Biochemist: The target is a LytTR family DNA-binding domain-containing protein from an unclassified Nesterenkonia.

Target sequence: MQKDGRTMLVDGDSIVYASAARGYSSLKLGDERVLVSFSLNELERRLQGHFFRVHRSYLVNLRYVRELVPDFRGALVLVMNDRQRSRVEVSRRHARELRRRLGV

Starting minibinder: MSEEDIERIRELIEQLEELFSKPKSELSEEEIERIIRLLRQLNRILEPKGLGIIGAAWRDDDNPNEKWRLRFALNPPSQ

Folding the sequences together gives this model.
Amino acid sequence: MQKDGRTMLVDGDSIVYASAARGYSSLKLGDERVLVSFSLNELERRLQGHFFRVHRSYLVNLRYVRELVPDFRGALVLVMNDRQRSRVEVSRRHARELRRRLGV
Amino acid sequence: MSEEDIERIRELIEQLEELFSKPKSELSEEEIERIIRLLRQLNRILEPKGLGIIGAAWRDDDNPNEKWRLRFALNPPSQ
Repeated sequence: MQKDGRTMLVDGDSIVYASAARGYSSLKLGDERVLVSFSLNELERRLQGHFFRVHRSYLVNLRYVRELVPDFRGALVLVMNDRQRSRVEVSRRHARELRRRLGV
Repeated sequence: MSEEDIERIRELIEQLEELFSKPKSELSEEEIERIIRLLRQLNRILEPKGLGIIGAAWRDDDNPNEKWRLRFALNPPSQ
């Protein structure tokens, strides 16, 4: 990602969320997505700070949570504080702990 | 960093950029798997040297002509 005409390393705090694919992951970094060769489990070990697993397929940076809303079926969805307002599904299994972390 | 490592990195990047020459929407599943293997090999060289982790990036828009490009995805481990 080049801002101000320079190539910069991306730190973990810039990651909005990560999603799983078949043995690799996609990161949301600002307005970009980045495919990396690591699984979500490997990313969870490498990433520190405010990351929380909200779904078997999603690892979310809680610093970028804008809101938590139910969808039309009553399932929980996180709306992220990126430009695209990315929506990340929360599994029922993870919802109770997520609400505790967010104080809701 | 050794001359052998530099040459291997160059070779891996050339193969990745050849795969990136067409839009991401035109990549087959086999080509995506090859990209992942190449990225893994590249990161095995870069990560121990503290140079970060490299990935394949694209803009998060609906452009079907978007091509992937190399980007550092994560910082090296901090001191």

Structural biologist: Every structure and binding effect here is inferred by computation rather than measured.

Biochemist: Would the binder mutant p.Ala57Tyr bind more weakly or more strongly than the starting design, our reference?

Structural biologist: Much more weakly, by prediction. In the binder's first strand, tyrosine touches target Val34 as alanine does, but the pose shifts and binder Ile36 loses target Leu35. The ring probably needs too much room.

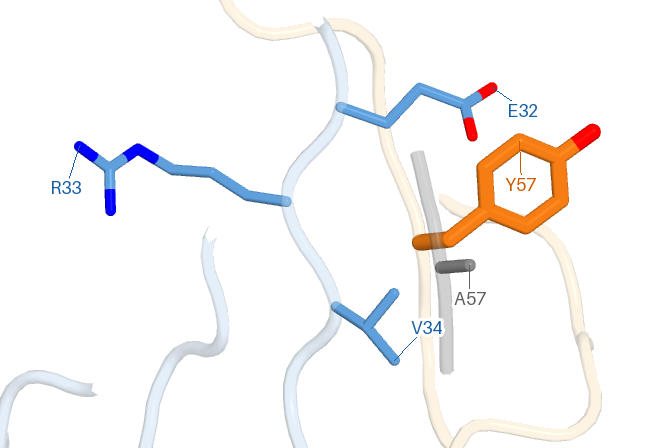
Binder p.Ala57Tyr beside target Glu32, Arg33 and Val34, with the old side chain gray, the new one orange and target residues blue. The close-ups each come from a single predicted structure, whose polar contacts are dashed; the discussion ignores those that don't recur across predictions.

Biochemist: Is p.Leu39Arg good or bad for binding?

Structural biologist: Very bad, in the model. Leu39, in the binder's second helix, only grazes target Leu35 and Ser37. Arginine yields no reliable pose, so poor accommodation of its charge is only a guess.

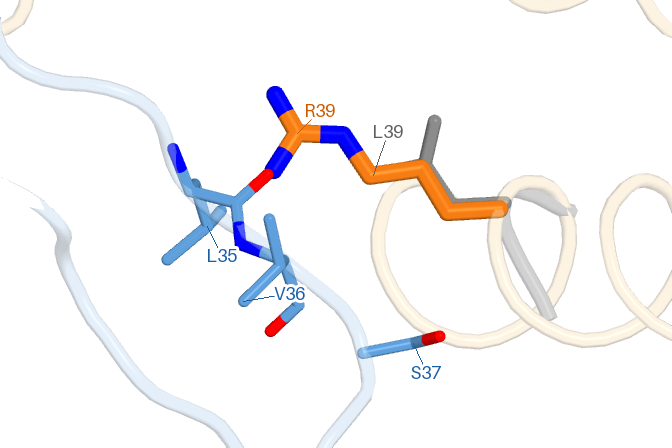
Binder p.Leu39Arg overlaid on the earlier pose, near target Leu35, Val36 and Ser37.

Biochemist: Up, down or flat for p.Leu51Phe, p.Ala56Met and p.Leu74Lys together?

Structural biologist: Predicted binding goes far down, and the pose shifts. Binder loop position 51 loses its faint touch on target Leu9. Met56 keeps the backbone hydrogen bond to target Leu35, while second-strand position 74 trades light hydrophobic contacts for packing against target Leu9. No single mutation can be blamed.

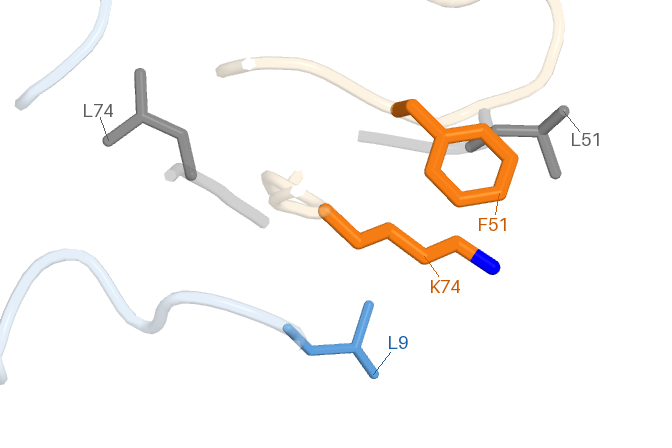
Binder p.Leu74Lys and p.Leu51Phe near target Leu9, with the old binder overlaid on the new pose.

Biochemist: Is p.Asp60Tyr worse than the reference?

Structural biologist: Yes, far worse, as modelled. This binder loop aspartate forms salt bridges with target Lys28 and Arg33. Tyrosine still lies against both and keeps the backbone bond to target Asp31, but losing the negative charge is probably costly.

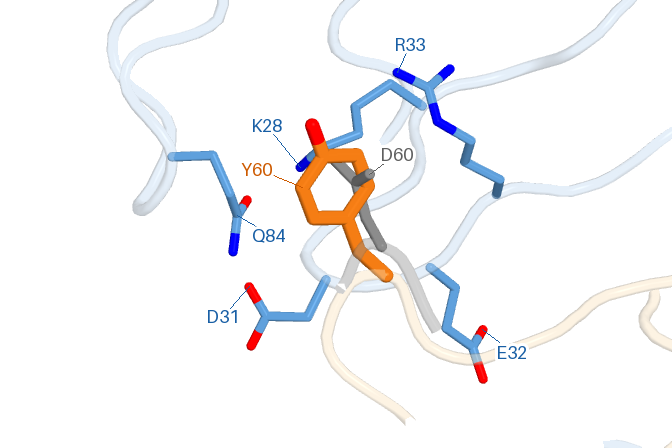
Binder p.Asp60Tyr among target Lys28, Asp31, Glu32, Arg33 and Gln84.

Biochemist: Would p.Ala73Ile bind more weakly or more strongly?

Structural biologist: More strongly, the prediction says, so it becomes the reference. In the binder's second strand, alanine lightly touches a hydrophobic patch including target Val10, Leu27 and Val34. Isoleucine also reaches target Gly12 and Ile15, and may fill the space better, though its contacts remain light. Binder Arg40 gains a hydrogen bond to the backbone of target Gly23, while binder Asp60 loses its bridge to target Lys28.

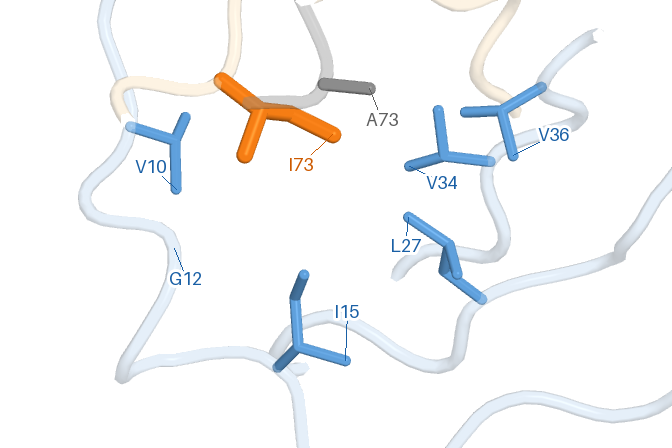
Binder p.Ala73Ile with target Val10, Gly12, Ile15, Leu27, Val34 and Val36.

Biochemist: Good or bad: p.Ala57Val, p.Trp58Arg and p.Arg69Ser together?

Structural biologist: Very bad for predicted binding. Binder Val57 adds target Glu32 to its Val34 contact, but position 58 loses its backbone bond to target Arg33 and its packing on Leu35. Binder Ser69 touches target Arg6 instead of forming a salt bridge with Glu32. This mutant cannot separate those effects.

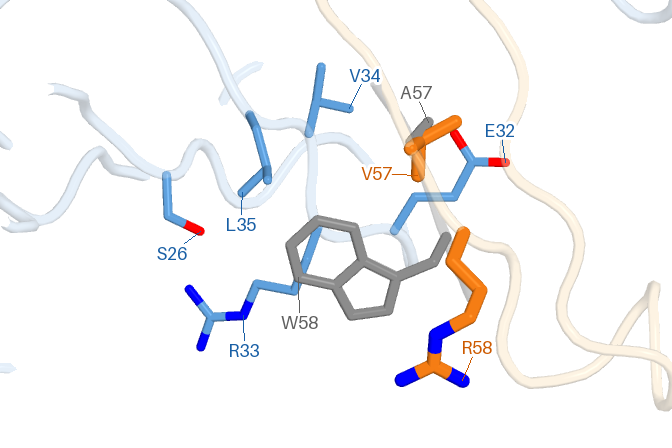
Binder p.Trp58Arg and p.Ala57Val with target Ser26, Glu32, Arg33, Val34 and Leu35.

Biochemist: Up, down or flat for p.Arg59Leu, p.Asn75Val and p.Ser78Pro?

Structural biologist: Up, in the model, and all three join p.Ala73Ile in the reference. Leucine removes a positive charge from the binder's first strand near target Arg83, plausibly easing repulsion. In the binder's terminal loop, Val75 brushes target Gly12 and Leu47 as well as Arg46, and Pro78 rests against that arginine where serine has no stable contact. The credit belongs to the set.

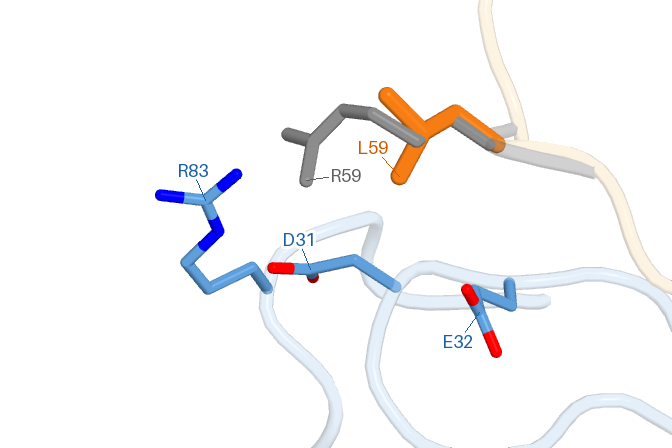
Binder p.Arg59Leu near target Asp31, Glu32 and Arg83.

Biochemist: Is p.Ala57Val alone worse than this reference?

Structural biologist: Yes, it is predicted to be far worse. Valine contacts target Glu32 in place of Val34. Like tyrosine, it seems too bulky here, and it could account for the drop in the earlier triple mutant containing it.

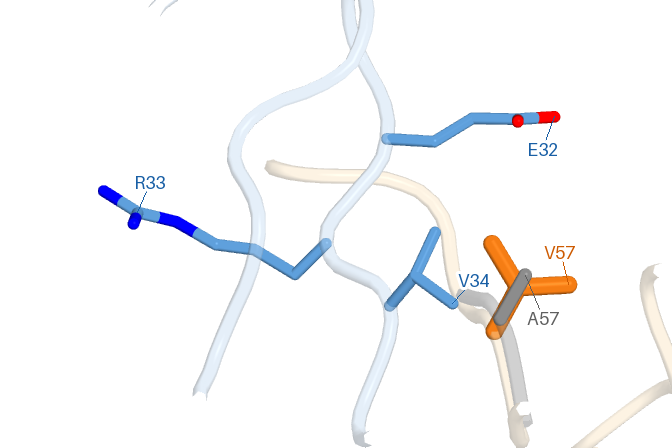
Binder p.Ala57Val beside target Glu32, Arg33 and Val34.

Biochemist: Weaker or stronger with p.Leu70Met, p.Phe72Ile and p.Leu74Ile?

Structural biologist: Much weaker, computationally. The binder's second strand keeps its backbone bonds to target Met8, Val10 and Gly12, and Met70 adds bonds to target Arg6 and Met8. Binder Ile72 still contacts target Leu9, but Ile74 does not, and binder Pro78 loses target Arg46. The contacts don't clearly explain so large a drop.

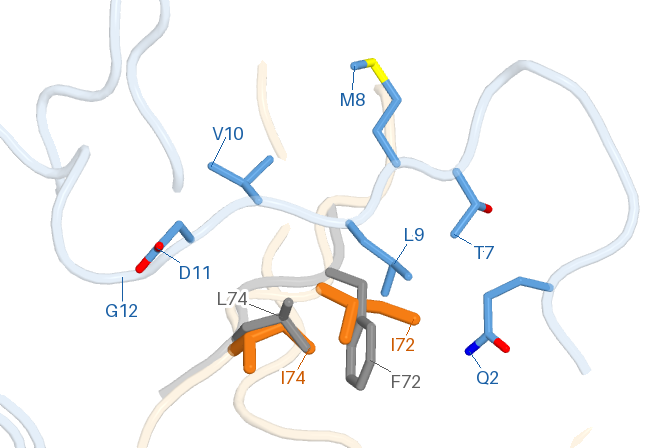
Binder p.Phe72Ile and p.Leu74Ile with target Gln2 and Thr7 through Gly12.

Biochemist: Good or bad: p.Trp58Arg alone?

Structural biologist: Neither; predicted binding is about the same, and the reference stays. Arginine gives up tryptophan's contact with target Leu35 but keeps the packing and backbone bond with target Arg33. The strand pairing apparently matters more than the ring.

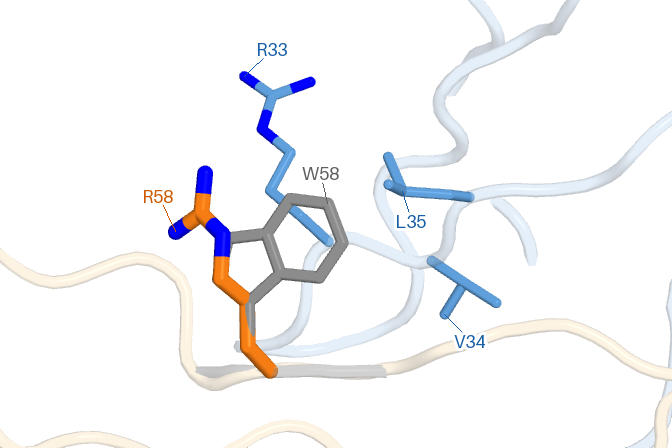
Binder p.Trp58Arg beside target Arg33, Val34 and Leu35.

Biochemist: Up, down or flat for p.Ile36Thr, p.Gly55Arg and p.Ala57Arg?

Structural biologist: Far down, by prediction, with no dependable pose. In the reference, the binder's helical Ile36 lies against target Tyr24 and Leu35, while binder Gly55 and Ala57 sit by target Val34. Two arginines may crowd that strand, and threonine offers less hydrophobic surface, but their shares are unknown.

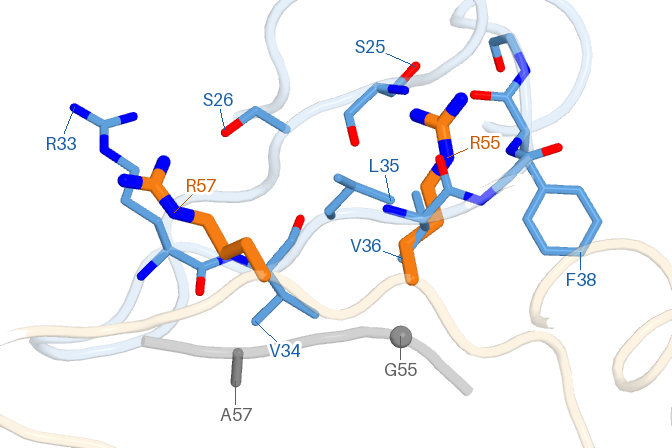
Binder p.Gly55Arg and p.Ala57Arg overlaid on the earlier pose, near target Ser25, Ser26 and Arg33 through Ser39.

Biochemist: Is p.Leu74Glu worse than the reference?

Structural biologist: No, they are comparable in the model, and we keep leucine. Glutamate loses the packing against target Leu9 but retains backbone bonds to target Val10 and Gly12. This position seems to contribute mainly through its backbone.

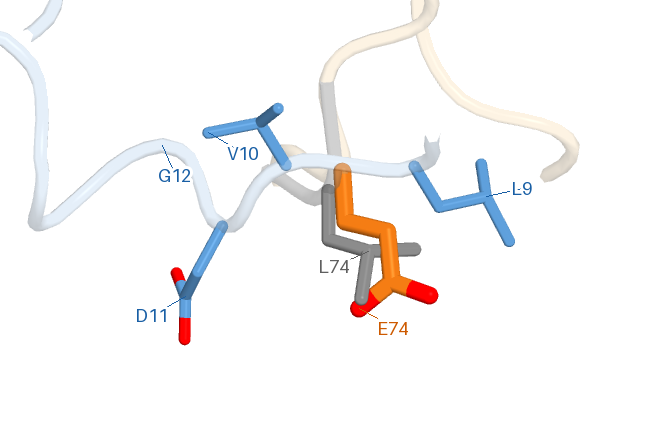
Binder p.Leu74Glu beside target Leu9, Val10, Asp11 and Gly12.

Biochemist: Would p.Ile73Tyr bind more weakly or more strongly?

Structural biologist: Much more weakly, as computed. Isoleucine in this reference packs against target Leu29, and tyrosine adds Val10 and Val34. However, neighboring binder Phe72 loses its contact with target Leu9 and its backbone bond to Val10. The ring probably overfills the site and pries the strands apart.

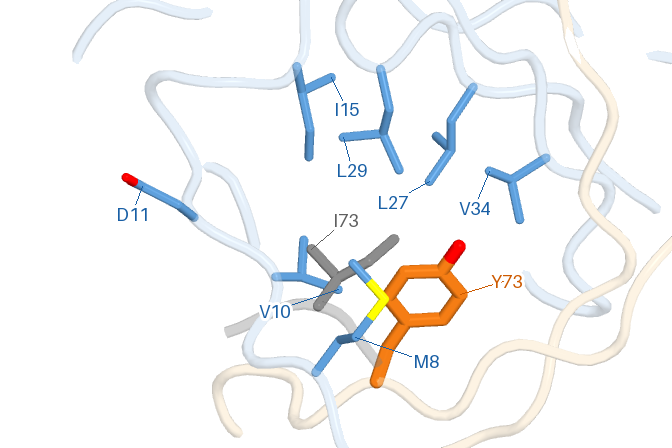
Binder p.Ile73Tyr with target Met8, Val10, Asp11, Ile15, Leu27, Leu29 and Val34.

Biochemist: Good or bad: p.Leu39Gln?

Structural biologist: Very bad, by prediction, even though glutamine turns leucine's faint contacts into hydrogen bonds with the backbone of target Leu35 and Ser37. The contacts don't explain that. Since arginine also fares badly, a hydrophobic residue may be needed here, perhaps to support the binder's own fold.

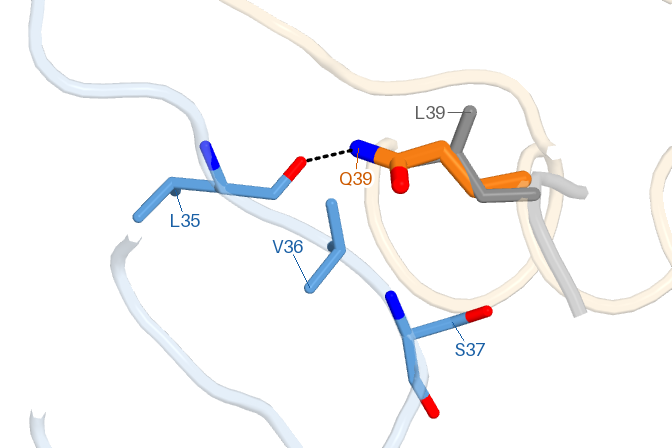
Binder p.Leu39Gln beside target Leu35, Val36 and Ser37.

Biochemist: Up, down or flat for p.Ala56Ile?

Structural biologist: Modelled binding goes far down. The backbone bond to target Leu35 survives, but binder Trp58, Trp68 and Ile73 lose their packing against target Arg33, Leu35 and Leu29, respectively. Extra bulk probably disturbs the surrounding fit, which could also apply to methionine in the earlier combination.

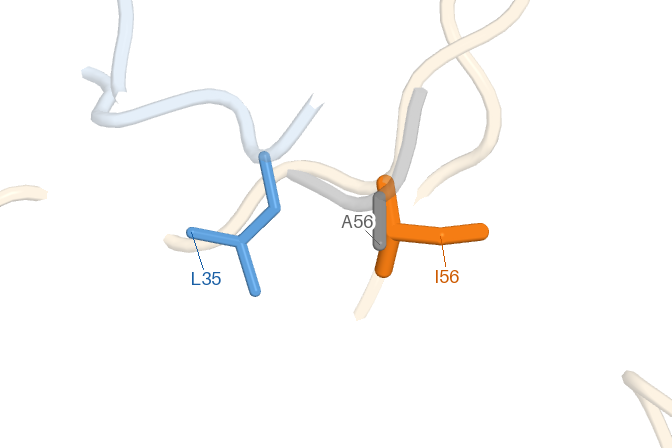
Binder p.Ala56Ile beside target Leu35.

Biochemist: Is p.Glu17Leu worse than the reference?

Structural biologist: No, predicted binding is comparable, and the reference stands. Glu17, in the binder's first helix, forms a salt bridge with target Lys3, whereas leucine makes no lasting contact. That bridge appears dispensable.

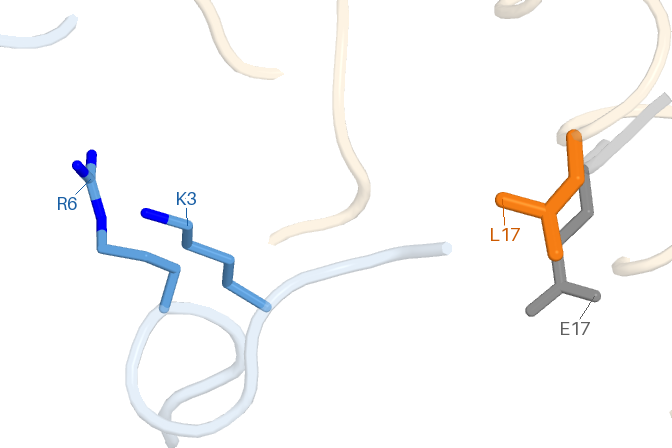
Binder p.Glu17Leu near target Lys3 and Arg6.

Biochemist: Which design is best overall?

Structural biologist: The one carrying p.Arg59Leu, p.Ala73Ile, p.Asn75Val and p.Ser78Pro. It has a confidently modelled interface and is predicted to bind better than the start.

Final sequence: MSEEDIERIRELIEQLEELFSKPKSELSEEEIERIIRLLRQLNRILEPKGLGIIGAAWLDDDNPNEKWRLRFILVPPPQ

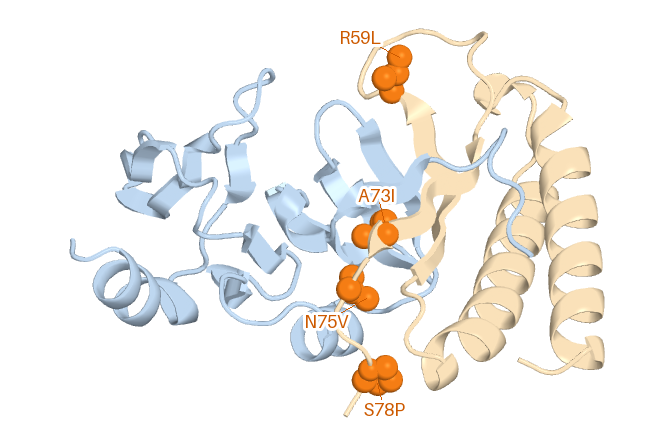
The final complex, with the target pale blue, the binder pale orange and side chains that differ from the start as orange spheres.

Biochemist: What does this target want from a binder?

Structural biologist: The predictions favor backbone pairing along two target strands: binder positions 56 and 58 with target Leu35 and Arg33, and binder 72 and 74 with target Met8, Val10 and Gly12. They favor small alanines at binder 56 and 57, a medium hydrophobic isoleucine at 73, leucine at 39, and aspartate at 60 facing target Lys28 and Arg33. Binder Leu59, Val75 and Pro78 are favored as a set. Binder Ile36 also packs against target Tyr24 and Leu35, though it is never changed alone.

Binder positions 17, 58 and 74 each tolerate a very different side chain. The predictions argue against bulk at 56 or 57, tyrosine at 60 or 73, and polar residues at 39, even when such changes add contacts.